Scientist: The target is a helix-turn-helix transcriptional regulator from Bacteroidales.

Its sequence: MVNSNMLLARIKQLREELNVQQRQMADAIGVDAPMYSRIERGIRPFRDEYIKPMAKILKVDENELRSLWTADKIINVTKDESDSVAQRALHLAKSEIKTNLD

The starting nanobody: AVQLQASGGGFVQPGGSLRLSCAASGFTSDLYREGWFRQAPGKEREFVSAIEVVFPRTYYADSVKGRFTISRDNSKNTVYLQMNSLRAEDTATYYCARGRLFSGYRVTDPEGYAVWGQGTQVTVSS

Predicted starting complex, target first:
Amino acid sequence: MVNSNMLLARIKQLREELNVQQRQMADAIGVDAPMYSRIERGIRPFRDEYIKPMAKILKVDENELRSLWTADKIINVTKDESDSVAQRALHLAKSEIKTNLD
Amino acid sequence: AVQLQASGGGFVQPGGSLRLSCAASGFTSDLYREGWFRQAPGKEREFVSAIEVVFPRTYYADSVKGRFTISRDNSKNTVYLQMNSLRAEDTATYYCARGRLFSGYRVTDPEGYAVWGQGTQVTVSS
Repeated sequence: MVNSNMLLARIKQLREELNVQQRQMADAIGVDAPMYSRIERGIRPFRDEYIKPMAKILKVDENELRSLWTADKIINVTKDESDSVAQRALHLAKSEIKTNLD
Repeated sequence: AVQLQASGGGFVQPGGSLRLSCAASGFTSDLYREGWFRQAPGKEREFVSAIEVVFPRTYYADSVKGRFTISRDNSKNTVYLQMNSLRAEDTATYYCARGRLFSGYRVTDPEGYAVWGQGTQVTVSS
């Protein structure tokens, strides 16, 4: 199932900006190149174990990738709701999560 | 709708400094890149610098690296370009622009920027 894919879009964007080949990504996460291509296109599941090696080769914080993946999951949960219900739910969730943005 | 206002241009002698500002109004999404481009008469528009907001990352054209610094004040929704050690070749109209982080374009590609400010003139001359 492919819905929100901010994580995969960012991975592809960073890979292309750094001129990293898909084979290099595949080697880093321990899959063959055809499997990597399917993962990057959202055809095969992304897995938690890919985050650390991808963050290293893409020169980004692991938490950047994890935050995008989590945001994708949140958005996908709301996709079958009306816009008003989804917005209200997101507002309630944000209010309950105590964040320090200072 | 987001609007961008560039300011801070002027006349300066070689070796001098200027600070450009790009103030944004309207939508406040954090999932964007803000970039500076410049264009001299008779030349193609060229990438200068860009900044990403939520996960800070900065980009510089080779020609300005070490001399220019991009930064952002989130409380003012404003991006700054500090230009030091200015040279005659830096003379141009400078444009700020904003685009979606996930546009699919390279940071240097103007096509990835949907919103553009009015230009501000920088002239470096003796």

The complexes are modelled, so every structure and binding outcome is a prediction rather than a measurement.

In the binder's CDR1, R33 forms a salt bridge with target E17 but sits near the like charge of target R10. If R33N were the only difference, would binding remain the same?

Colleague: Yes, it is predicted to stay about the same. N33 makes no steady contact, and binder F55 loses target S67. Losing an attraction and a repulsion together may roughly cancel out. The starting design remains the template, our best so far.

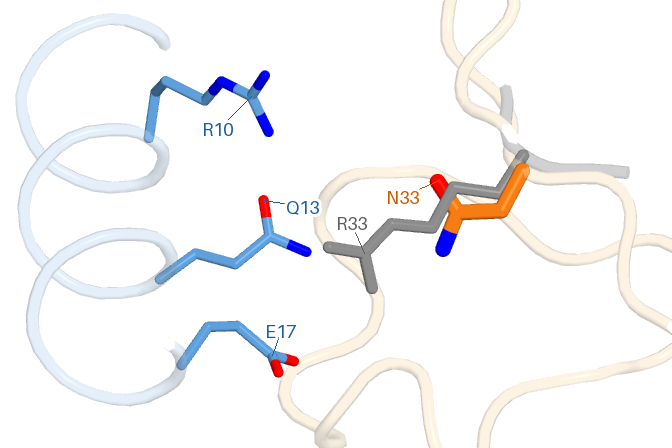
R33N near target R10, Q13 and E17, with the old side chain gray, the new one orange and target residues blue. Throughout, dashed lines are the polar contacts of just the one model drawn; the text follows the consensus of the predictions, so the two can differ.

Scientist: Y105, in the binder's CDR3, only grazes target Q13 and E17. Will Y105G let the binder engage the target more strongly?

Colleague: No, about as strongly, by prediction. G105 skims those residues and target E16. Binder Y59 and F102 gain packing, while R33 loses its salt bridge and L101 a backbone hydrogen bond. The ring seems dispensable, but the template stays.

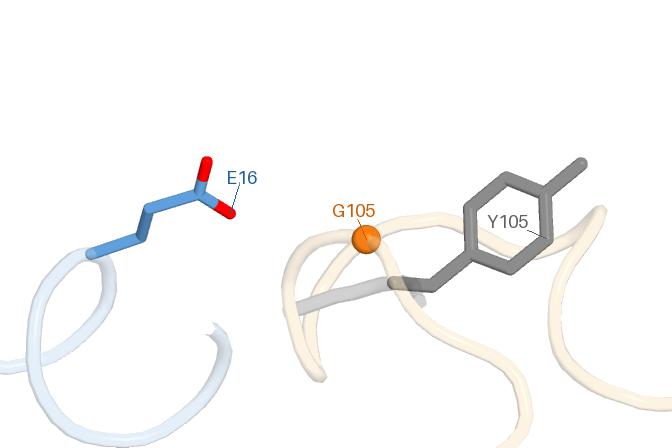
Y105G, shown with target E16.

Scientist: Back to binder R33, beside target R10 and E17. Rate R33G as positive, negative or null for affinity.

Colleague: Negative, most likely: predicted binding drops, and the mutant has no reliable pose to read contacts from. Since asparagine is tolerated, the missing salt bridge alone can't explain it. Glycine may make the loop too flexible.

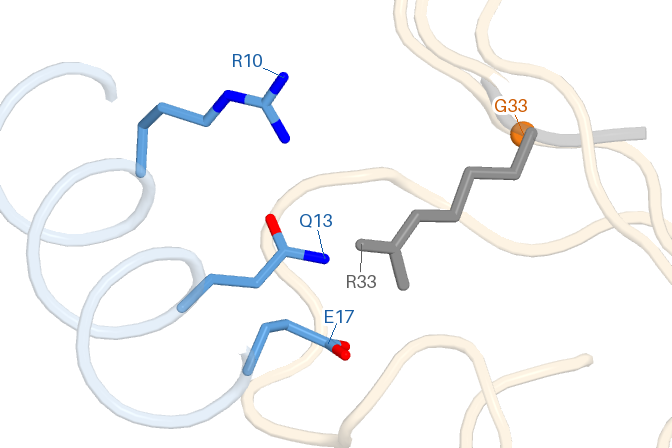
R33G, shown with target R10, Q13 and E17.

Scientist: Binder L101, in CDR3, rests against target R10 and hydrogen-bonds through its backbone to target Q13. What happens if we go with L101V plus R33Y?

Colleague: Predicted binding gets weaker. The mutant can't be placed on the target with confidence, so contacts offer no explanation, and neither edit can be singled out.

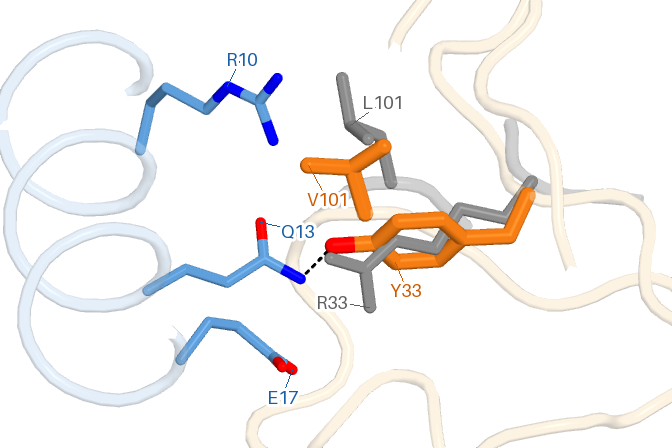
R33Y and L101V near target R10, Q13 and E17.

Scientist: In CDR2, binder F55 lies against E64, S67 and L68 on a target helix. What does F55N do to binding?

Colleague: It greatly weakens predicted binding, and no trustworthy pose emerges. A small polar amide probably can't replace a phenyl ring covering the nonpolar surface around target L68.

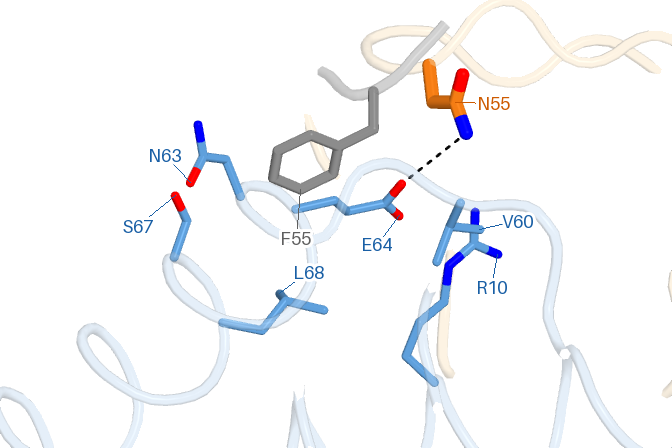
F55N amid target residues including E64, S67 and L68.

Scientist: Binder R57, in CDR2, packs against target L14 and hydrogen-bonds to target K59's backbone. Binder V107, in CDR3, meets target E17 through packing and a backbone hydrogen bond. With only R57F and V107T, would binding remain the same?

Colleague: Yes, roughly, in the prediction. F57 lies against target L14 and V60, while T107 keeps the backbone bond and trades packing for another hydrogen bond to E17. Binder R33 leaves target R10, and binder F55 loses target S67. These exchanges may balance, and neither edit is kept.

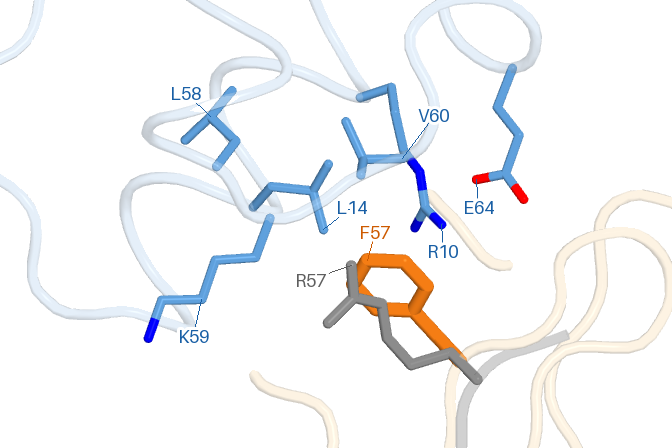
R57F with target residues including L14, K59 and V60.

Scientist: Binder T108, in CDR3, has no lasting contact with the target. Will T108S let the binder engage more strongly?

Colleague: Yes, more strongly, the prediction says, and T108S enters the template. S108 makes no steady contact either, and binder R33 loses its salt bridge to target E17, so contacts don't explain the gain. Removing threonine's methyl group might help the loop settle.

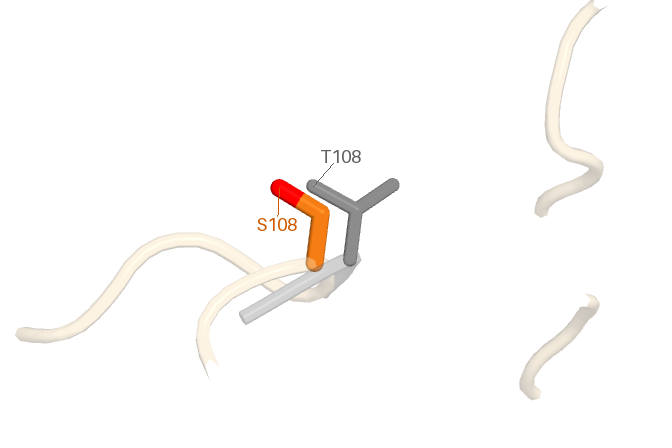
T108S, with no target residue close enough to draw.

Scientist: Binder Y105 now just brushes target Q13. How would you rate Y105L for affinity?

Colleague: Positive, most likely, going by the prediction, so it joins T108S in the template. L105 still only brushes Q13. Binder Y59 gains a hydrogen bond to Q13, and binder G104 a backbone one to target K12, while binder R57 and L101 lose theirs to target K59 and Q13. Leucine may act indirectly, by reseating the loops.

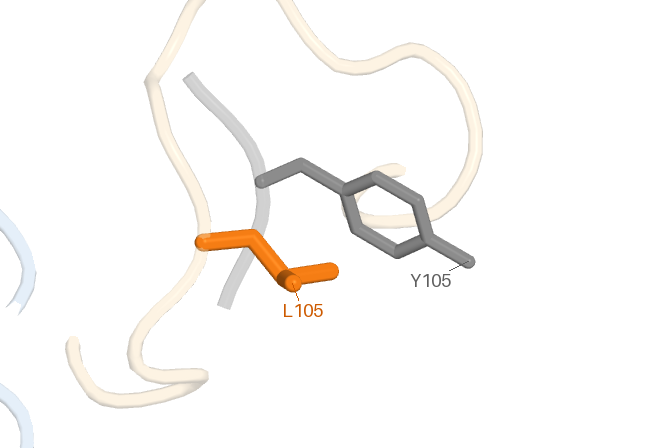
Y105L, with no target residue within drawing range.

Scientist: That Y59, in CDR2, also leans on target E17. What happens to binding with Y59R?

Colleague: Nothing really; predicted binding is roughly unchanged, so tyrosine stays. Binder R59 and R57 both form salt bridges with E17, and binder E52 hydrogen-bonds to target Q13. However, R57 comes off target L14, and binder V107 stops packing against E17. The new charge pairs may only repay what is lost.

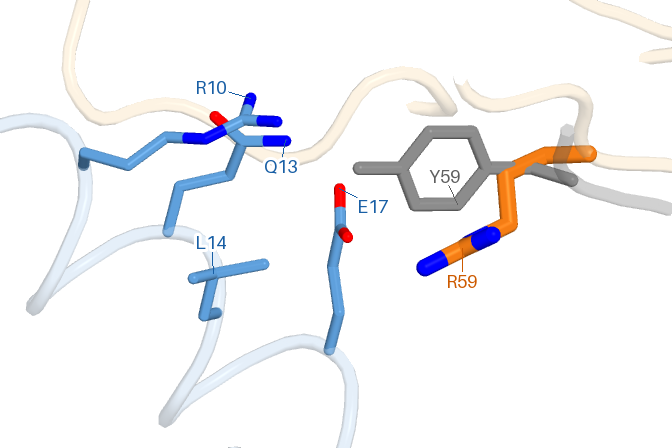
Y59R beside target R10, Q13, L14 and E17.

Scientist: Binder F55 currently covers target E64 and L68. What does F55H do?

Colleague: It weakens binding in the model. H55 keeps E64 but loses L68, which suggests that a smaller, more polar ring is a poorer partner for leucine.

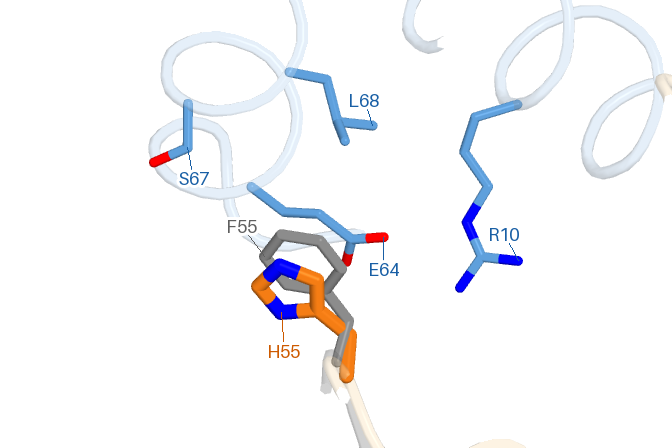
F55H beside target R10, E64, S67 and L68.

Scientist: Binder R57 rests on target L14, and S103 in CDR3 grazes target A9. If R57Y and S103I were the only differences from the template, would binding hold?

Colleague: No, it is expected to decrease. Y57 leaves L14 for target R10 and E64, hydrogen-bonding to the latter. I103 still hardly reaches A9, and binder V107 loses its packing with target E17. The lost packing may matter, but either edit could be responsible.

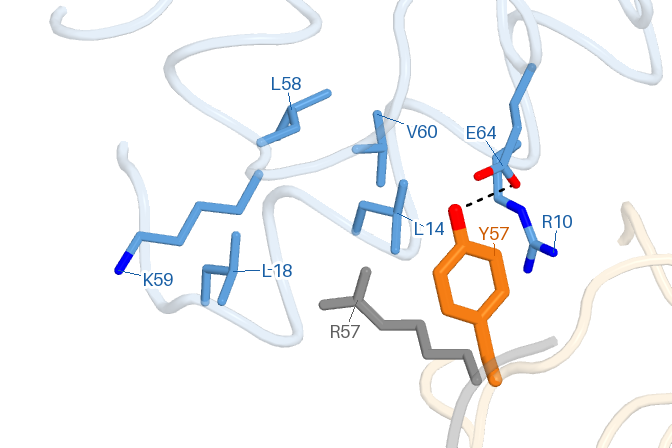
R57Y with target residues including R10, L14 and E64.

Scientist: Binder S108 has no steady partner on the target. Will S108Y give stronger engagement?

Colleague: No, the predicted engagement is far weaker. Y108 finds no partner either. Binder Y59 loses target Q13 and E17, and binder F102 shifts from target L68 to A9, although R33's salt bridge and L101's hydrogen bond return. With serine ahead of threonine and tyrosine far behind serine, the loop probably needs something small here.

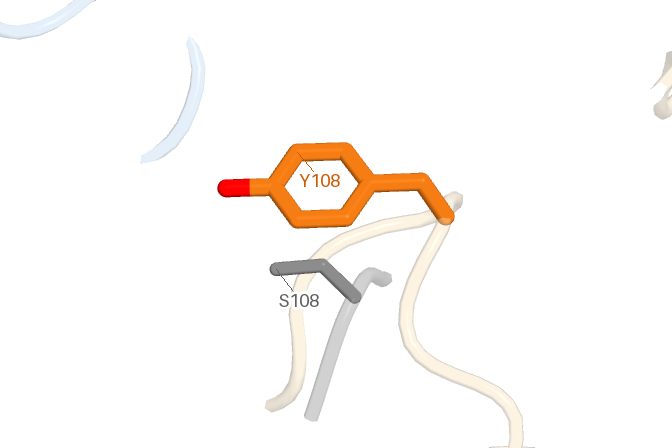
S108Y, with no target residue near enough to show.

Scientist: Binder E52, in CDR2, forms a salt bridge with target R10. Is E52W positive, negative or null for affinity?

Colleague: Strongly negative, according to the prediction, with no dependable pose. Tryptophan removes the countercharge to R10 and adds considerable bulk, and either could be the cause.

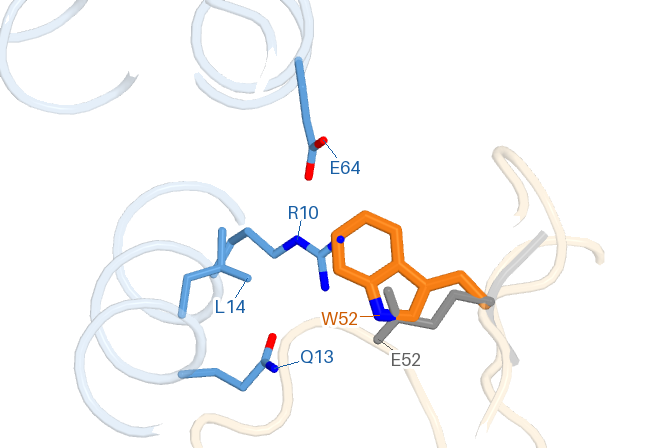
E52W laid onto the template's pose, with target R10, Q13, L14 and E64.

Scientist: Binder R33, still near target R10, now hydrogen-bonds to target Q13, and G104 in CDR3 has its backbone bond to target K12. What happens if we go with R33Q and G104A?

Colleague: Modelled binding gets much weaker. Q33 scarcely reaches Q13, and A104 trades the K12 bond for packing against target A9. Binder Y59 also loses its bond to Q13. A new salt bridge from binder R57 to target E64 and a backbone bond from binder L105 to Q13 apparently don't compensate. The loop may need glycine at 104, but this mutant doesn't isolate that.

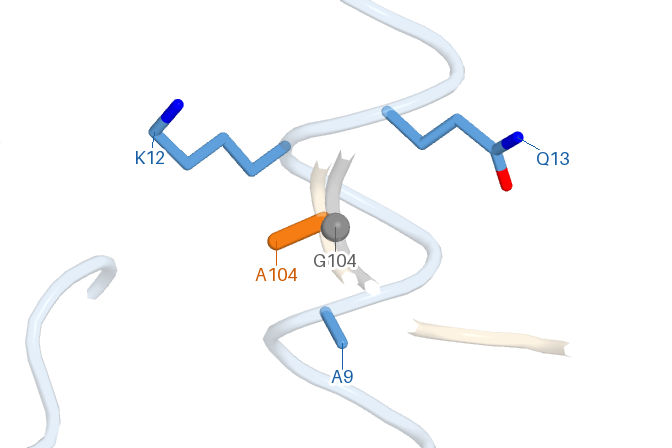
G104A beside target A9, K12 and Q13.

Scientist: Neither L31 nor E34, in the binder's CDR1, keeps contact with the target. What do L31N and E34D do together?

Colleague: They strengthen predicted binding, and both enter the template. Neither new residue makes a steady contact, so the interface doesn't explain it. An effect on loop shape is possible, and the credit belongs to the pair.

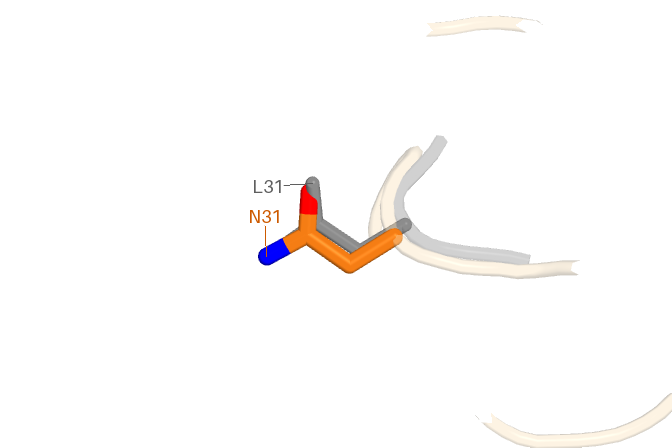
L31N, with no target residue close enough to appear.

Scientist: Binder F55 still lies on target E64 and L68, and binder S103 skims target A9. With just F55Y and S103M, would binding remain the same?

Colleague: No, it is computed to decrease. Y55 and M103 keep the same contacts, which leaves the drop unexplained. Burying tyrosine's hydroxyl could be costly, but methionine could equally be the cause.

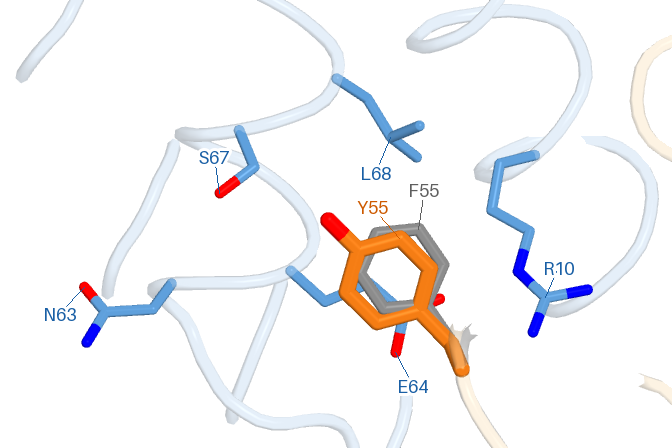
F55Y amid target residues including E64, S67 and L68.

Scientist: Which design is best overall?

Colleague: The one carrying L31N, E34D, Y105L and T108S. It is predicted to bind far better than the starting nanobody, with moderate confidence in its modelled interface.

Its sequence: AVQLQASGGGFVQPGGSLRLSCAASGFTSDNYRDGWFRQAPGKEREFVSAIEVVFPRTYYADSVKGRFTISRDNSKNTVYLQMNSLRAEDTATYYCARGRLFSGLRVSDPEGYAVWGQGTQVTVSS

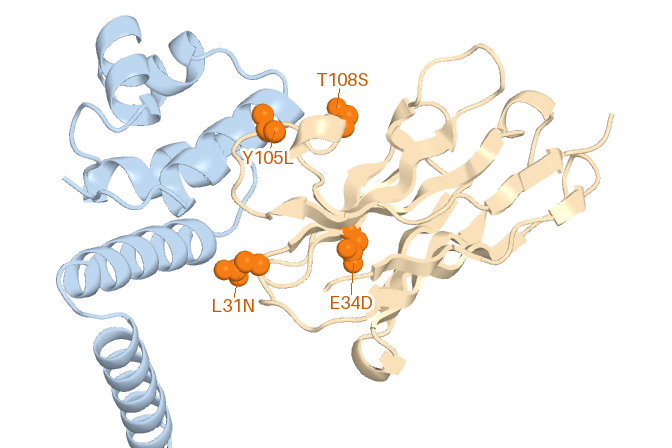
The final complex, with the target pale blue, the binder pale orange and side chains that differ from the start as orange spheres.

Scientist: So what does this target want from a binder?

Colleague: The predictions favor an acidic side chain at binder position 52, facing target R10, and a nonpolar ring at 55, against target E64 and L68. Binder F102 covers target M6, R10 and L68, and binder R106 holds target E16, E17 and N19, though no mutant tests either. Binder R57 rests on target L14, Y59 meets target Q13 and E17, and the backbones of binder G104 and V107 bond to target K12 and E17 respectively. There is some latitude, since arginine at 59 is tolerated, as is phenylalanine at 57 paired with threonine at 107.

The predicted gains come from binder positions with little or no target contact: serine at 108, leucine at 105, and asparagine at 31 together with aspartate at 34. The predictions argue against asparagine or histidine at 55, tryptophan at 52, glycine at 33 and bulk at 108. They also disfavor the pairs R33Y with L101V, R57Y with S103I, R33Q with G104A, and F55Y with S103M.